The target is a flagellin N-terminal domain-containing protein from an unclassified Candidatus Melainabacteria, and the sequence shown may be just one of its domains. The binding site is a helical surface where nonpolar side chains lie among polar and charged ones.

Target sequence: MAVQTQTKRYRETAEESGKGRQLSGLFSIISNNLLLATEVLSTDCKVKTVSELESLSRKARILAKELASNTCNLRHEDLVEKISLLKNKMLSLVEDLTNELAKLDASKNSNQRVIEDIILAKRLLRDSQRGLVTIKD

Starting design, a 63-residue minibinder: MSEREPFESEEEYEEKLREFVEDNEELSRRVLDAFKGGDHEAAQALAERLDEDFDEFLALLDQ

Computed backbone of the complex, before any changes:
């Protein structure tokens, strides 16, 4: 007679590995988008805003690399927390850029090139936000 | 008439994902190059492609 013992531990399944690689791809693209936004704004906006964009791009790249690893120890709760922090920071940056556009729009002789650069950077941030919102379970 | 096989292999699907990410990276570089080169019409057109490419990527994730 055999007694079955339940040794069900958290274990990475094929589906779980596939999801990790899907998310890795998403964060790689987000990192690229944020880096592009950083470069587009590098001389147009406050050093703080540009520096925060670059930092966010780097964090997304690190997360992408962690998610691609077969030996990743990233817990689901830790991933959710990291995603939430990225979402909050992206929201803050979009708000900052929106406020900057409002100031430039109120200026009679605003630099149209800078306006176009900020619009492009906001688009890249909004795409990244759309990607993060699709992450559920 | 041919029938496209679904992704039966995790390796094939993962390769498609990697290829897409690499293509996105190159497209992003082309946007930046056009932007820095002063060709703003080209940069805008390429940025529109980047946006469309992202929609296609999200559809790929749905598979």
């Amino acid at each position: 007679m055999a007694v079955q013992t339940q040794t069900k531990r958290y274990r990475e399944t094929a589906e779980e590995s596939g999801k990790g690689r899907q998310l890795s791809g998403l964060f790689s693209i987000i990192s690229n988008n944020l880096l592009l936004a950083t470069e587009v704004l590098s001389t147009d906006c406050k050093v703080k805003t540009v520096s925060e964009l670059e930092s966010l791009s780097r964090k997304a790249r690190i997360l992408a690399k962690e998610l691609a690893s077969n030996t990743c120890n990233l817990r689901h709760e830790d991933l959710v927390e990291k995603i939430s922090l990225l979402k909050n920071k992206m929201l803050s940056l979009v708000e900052d850029l929106t406020n900057e556009l409002a100031k430039l729009d109120a200026s009679k002789n605003s630099n149209q090139r800078v306006i176009e650069d900020i619009i492009l950077a906001k688009r890249l941030l909004r795409d990244s936000q759309r990607g993060l919102v699709t992450i559920k379970d | 008439m041919s029938e496209r096989e679904p992704f039966e292999s995790e390796e094939e699907y993962e390769e498609k994902l990697r290829e897409f990410v690499e293509d996105n990276e190159e497209l992003s570089r082309r946007v930046l190059d056009a932007f820095k080169g002063g060709d703003h019409e080209a940069a805008q057109a390429l940025a529109e492609r980047l946006d469309e490419d992202f929609d296609e990527f999200l559809a790929l994730l749905d598979q």

Every structure and every effect on binding here comes from computation, not measurement. The binder meets the site with two helices. Each round edits the best design so far, and its edits carry forward only if the modelled interface improves.

What does F54Q, in the binder's second helix, do?

Prediction: The modelled interface deteriorates. Phe54 lies against target Leu26, Ile29, Asp127 and Gly131. Glutamine hydrogen-bonds to target Asn33 and the Asp127 backbone but keeps only the Asp127 packing, suggesting that these bonds cannot repay the loss of the ring.

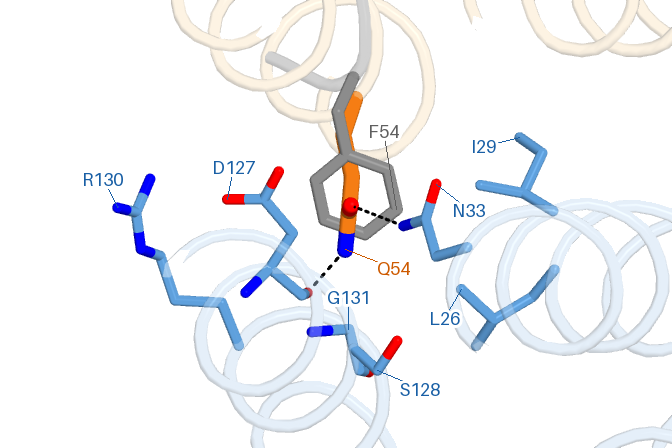
F54Q, with the old side chain gray, the new one orange, and target residues including Leu26, Ile29, Asn33 and Asp127 blue. Each close-up shows one of several predicted models, with close polar atoms joined by dashes; the text counts only contacts that most of the models share.

How does Y13W/E25Q/L58V, spanning both binder helices, fare?

Prediction: Predicted affinity is lower. Trp13 still rests on target Gln22 but lacks tyrosine's hydrogen bond to it. Binder position 25 only grazes target Asn32 either way, while Val58 settles against target Thr134. The lost bond may matter, but no edit is tested alone.

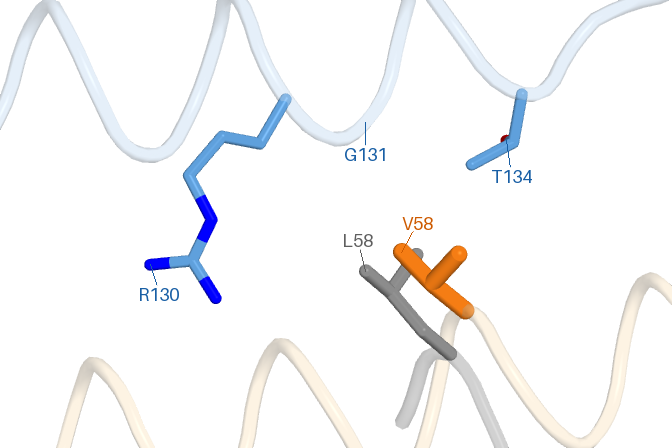
L58V beside target Arg130, Gly131 and Thr134.

What follows from V31I/D51S/F54Y?

Prediction: The modelled interface improves, and all three edits carry forward. In the second helix, Asp51 sits near the similarly charged target Asp127, whereas Ser51 hydrogen-bonds to it and to target Arg123. Tyr54 keeps an aromatic ring and bonds to target Asn33. In the first helix, Ile31 covers target Leu36 as valine does. Relief of charge repulsion is a plausible contributor, though the credit cannot be divided.

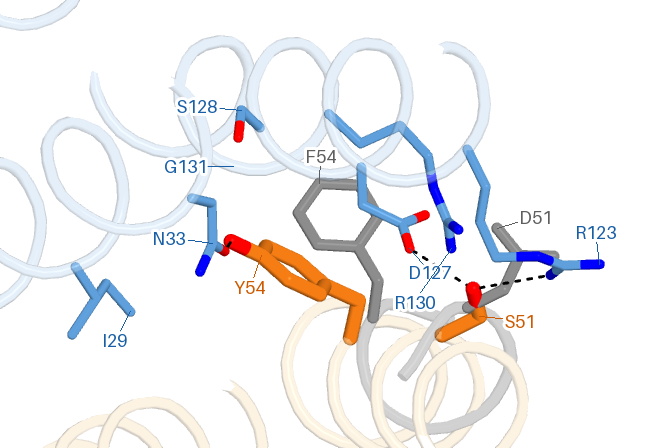
F54Y and D51S near target Asn33, Arg123 and Asp127, with the old binder overlaid on the new pose.

What happens with V21N, in the binder's first helix?

Prediction: Predicted affinity is lower. Asparagine meets target Gly25 and Ile29 just as valine does, but its polar amide probably suits this nonpolar patch less well. Nearby, binder Asn24 loses its hydrogen bond to target Asn33.

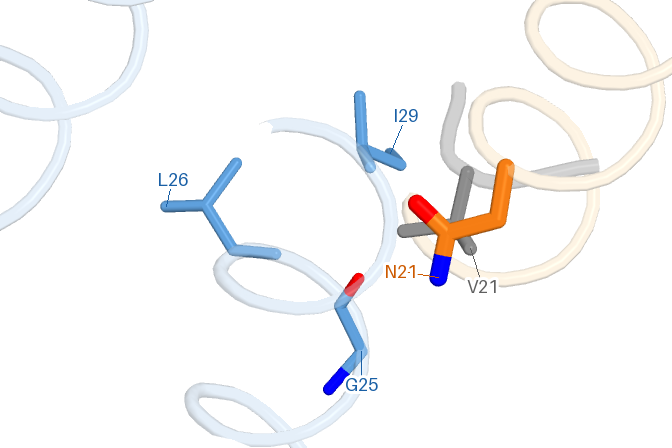
V21N facing target Gly25, Leu26 and Ile29.

What about V21M/L32T/L58M?

Prediction: The modelled interface deteriorates. Met21 adds contact with target Leu26, and Met58 keeps leucine's contacts. In the first helix, however, Leu32 packs against target Leu36 and Glu39, while Thr32 merely brushes Leu36. That loss may outweigh the added contact.

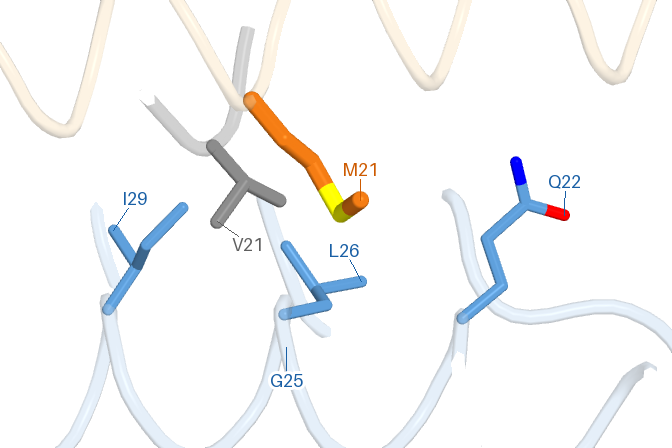
V21M among target Gln22, Gly25, Leu26 and Ile29.

How does the binder respond to Y54S?

Prediction: Predicted affinity is much lower. Tyrosine bonds to target Asn33 and lies against Asp127 and Gly131, whereas serine scarcely reaches Asp127. A hydroxyl seems of little use here without the ring that spans the gap.

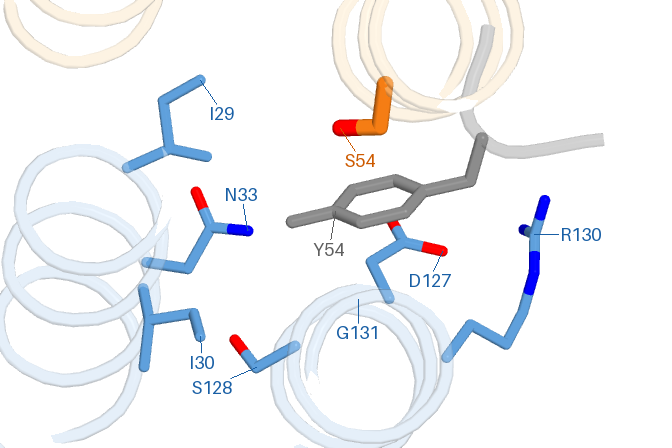
Y54S with target Ile29, Asn33, Asp127 and Gly131.

What does E10M/N24Q/F57D bring?

Prediction: The modelled interface deteriorates sharply. In the first helix, Met10 removes a like-charge pairing with target Glu15 and contacts target Ala14 and Gly18, while Gln24 loses asparagine's bond to target Asn33. In the second, position 57 goes from faint contact to nothing steady. Binder Ser51 and Tyr54 also lose bonds to target Arg123 and Asn33, so disrupted hydrogen bonding may contribute.

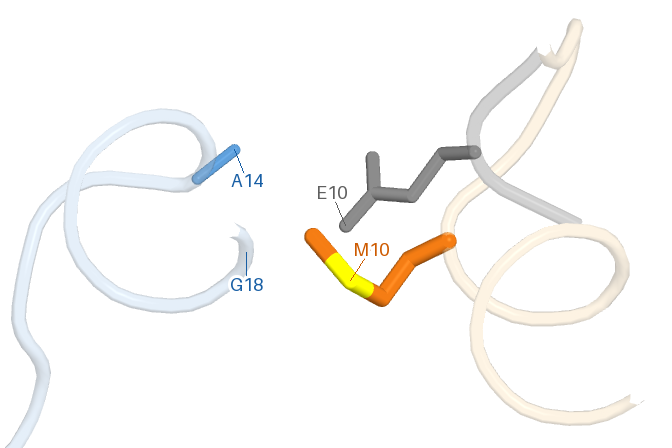
E10M near target Ala14 and Gly18, with the old binder overlaid on the new pose.

What does F57Y do at that second-helix position?

Prediction: Predicted affinity is higher, and the edit is kept. In the best design so far, Phe57 only skims target Thr134. Tyr57 lies against target Leu26 and Ile29 and hydrogen-bonds to the Leu26 backbone, so its hydroxyl probably anchors the ring on this patch. Other contacts shift too: binder Glu14 regains a salt bridge with target Arg21, and binder Tyr54 gains target Leu26 while losing its Asn33 bond.

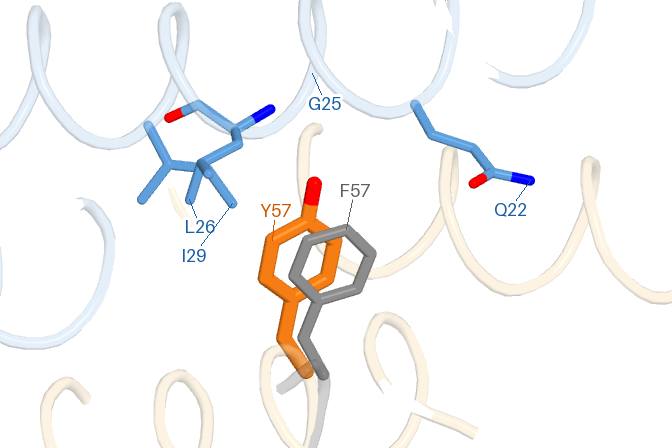
F57Y near target Gln22, Gly25, Leu26 and Ile29, with the old binder overlaid on the new pose.

With binder Tyr57 in place, how does Y54Q fare?

Prediction: The modelled interface deteriorates. Tyr54 now contacts target Leu26, Ile29, Asp127 and Gly131, bonding to the backbone of the last two. Glutamine gains a bond to target Asn33 but gives up Leu26 and Gly131. Again, broad coverage appears to count for more.

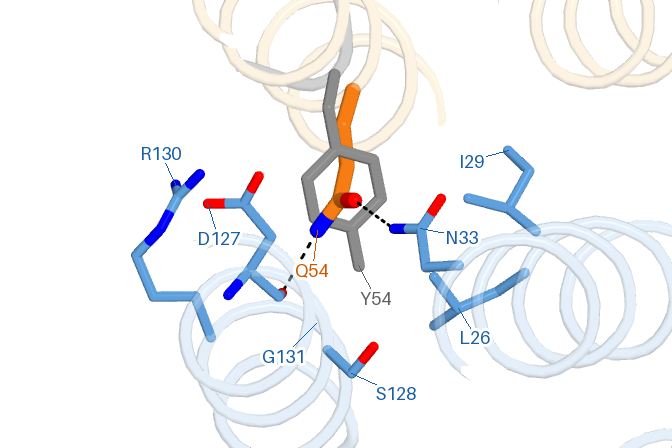
Y54Q among target Leu26, Ile29, Asn33, Asp127 and Gly131.

What comes of Y13M/N24Q/L32V, all in the binder's first helix?

Prediction: Predicted affinity is far lower. Position 13 remains marginal. Gln24 stays on target Ile29 but loses asparagine's bonds to target Asn32 and Asn33, and Val32 gives up most of leucine's packing on target Leu36 and Glu39. Either change in side-chain length could be costly.

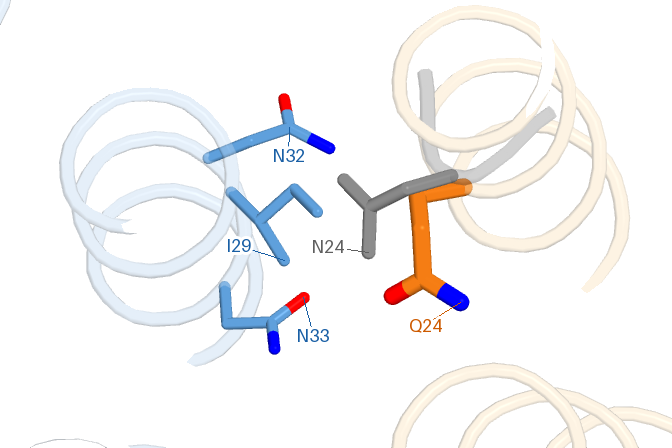
N24Q beside target Ile29, Asn32 and Asn33.

What is the effect of I31T?

Prediction: Predicted affinity is essentially unchanged, so Ile31 stays. Both branched side chains rest on target Leu36, and contacts elsewhere are both gained and lost. This position seems to tolerate some polarity.

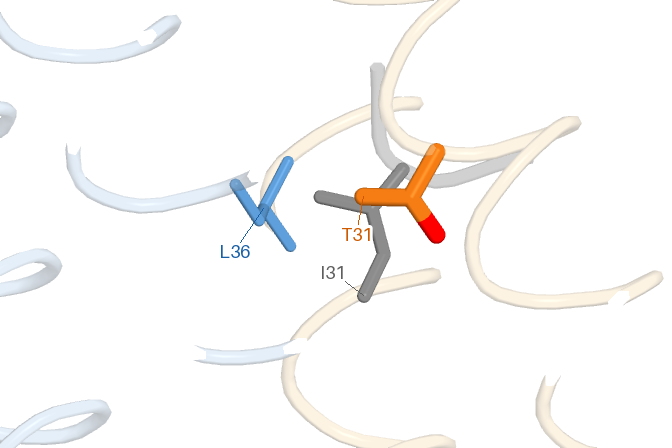
I31T against target Leu36.

How does A47K, in the binder's second helix, turn out?

Prediction: The modelled interface deteriorates greatly. Alanine hardly meets target Leu120 and Arg123. Lysine presses against both and against Leu124, and forms a salt bridge with target Asp127, but brings its positive charge close to Arg123. Repulsion and the cost of burying charge beside leucines probably exceed the gains.

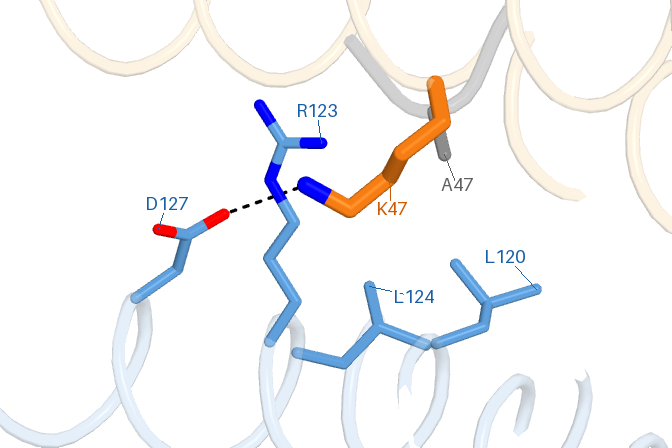
A47K among target Leu120, Arg123, Leu124 and Asp127.

What happens when Y54H exchanges one ring for another?

Prediction: Predicted affinity is lower. Histidine retains target Ile29 and Asp127, including the backbone bond to Asp127, but loses Leu26 and Gly131. The smaller, more polar ring apparently fills this space less well.

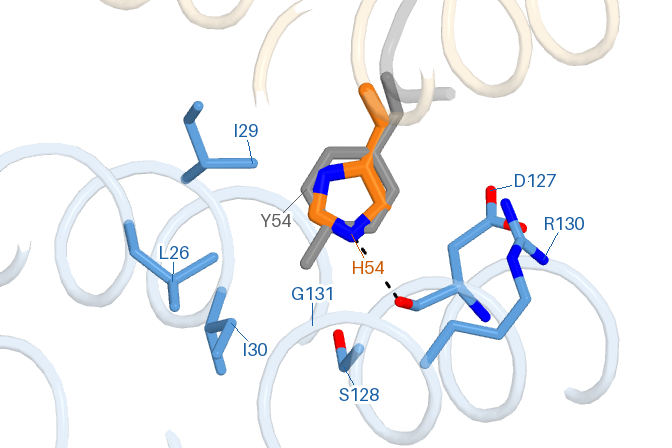
Y54H with target Leu26, Ile29, Asp127 and Gly131.

What if V21A/L50G/L58A shortens three binder side chains?

Prediction: The modelled interface deteriorates markedly. Ala21 keeps target Ile29 but loses Gly25. In the second helix, Gly50 loses leucine's faint contacts, and Ala58 no longer packs against target Arg130 and Gly131. Thinner packing is a likely cause, and glycine may also destabilize the helix.

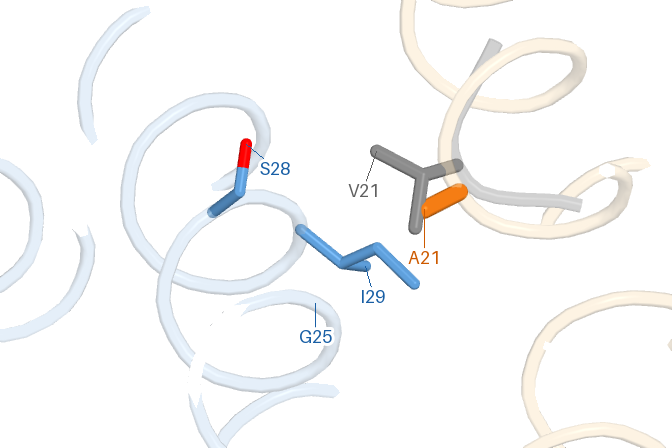
V21A facing target Gly25, Ser28 and Ile29.

Where does E25D/A47I/Y57T lead?

Prediction: Predicted affinity is lower. Asp25 gains a hydrogen bond to target Asn32, and Ile47 reaches target Leu120 and Leu124. Thr57 keeps target Ile29 but loses tyrosine's packing and backbone bond at Leu26, which may outweigh both additions.

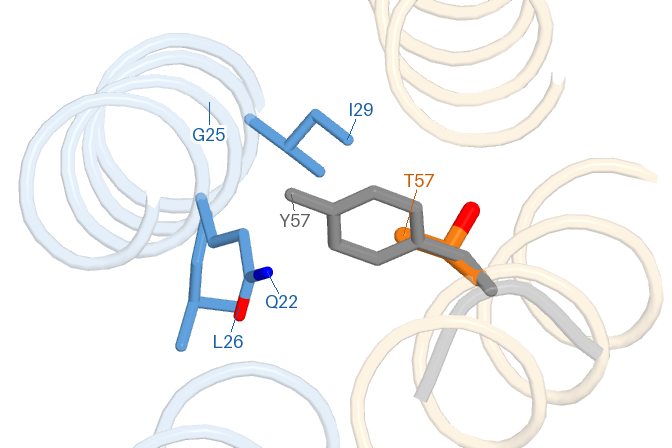
Y57T near target Gln22, Gly25, Leu26 and Ile29.

How does an aromatic ring fare in V21F?

Prediction: The modelled interface deteriorates severely. Valine sits on target Gly25 and Ile29, while phenylalanine contacts Ser28 and Ile29, and binder Asn24 loses its bond to target Asn32. The ring may be too bulky for the close approach over glycine.

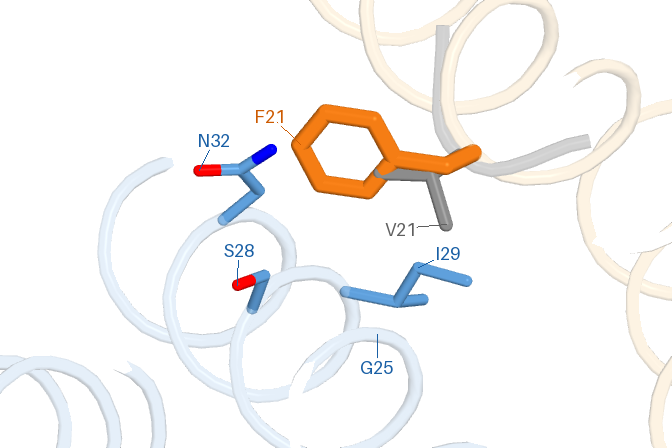
V21F beside target Gly25, Ser28, Ile29 and Asn32.

What does E14M/L17K/I31L do along the binder's first helix?

Prediction: Predicted affinity is lower. Met14 loses glutamate's salt bridge with target Arg21. Lys17 keeps leucine's contact with target Gln22 and adds a bond to the Arg21 backbone, while Leu31 stays on target Leu36. Removing a negative charge and adding a positive one near that arginine may explain the result.

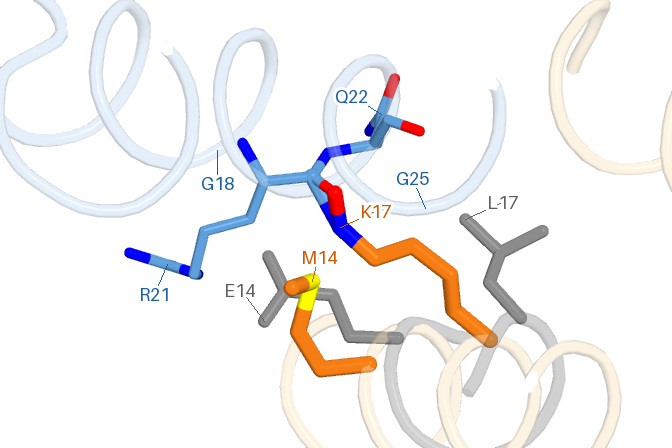
L17K and E14M near target Gly18, Arg21, Gln22 and Gly25.

The best design overall carries V31I/D51S/F54Y/F57Y. Its interface is modelled with confidence, and its predicted affinity is higher than that of the starting design.

Final sequence: MSEREPFESEEEYEEKLREFVEDNEELSRRILDAFKGGDHEAAQALAERLSEDYDEYLALLDQ

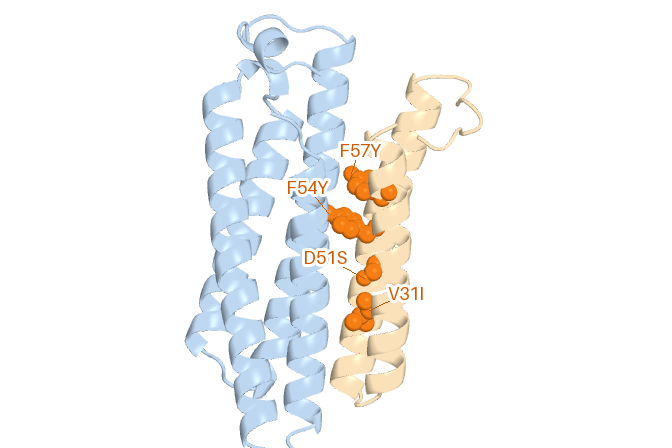
The whole final complex, with the target pale blue, the binder pale orange and the side chains that differ from the start as orange spheres.

On the binder's second helix, the predictions favor tyrosines at 54 and 57, whose rings cover target Leu26 and Ile29 and which hydrogen-bond to the target backbone. On the first helix, they favor a compact nonpolar side chain, valine, at 21, over target Gly25 and Ile29. Single edits support each of these choices, and they show that binder position 31 accepts either isoleucine or threonine.

Combined edits point more tentatively to a small neutral hydrogen-bonding side chain at binder position 51 beside target Asp127, asparagine at 24 for target Asn32 and Asn33, glutamate at 14 for target Arg21, and leucines at 32 and 58 for packing. The predictions disfavor smaller polar replacements at 54, asparagine or phenylalanine at 21, and lysine at 47. Added contacts tend not to help the modelled interface when they cost aromatic packing or bring like charges together.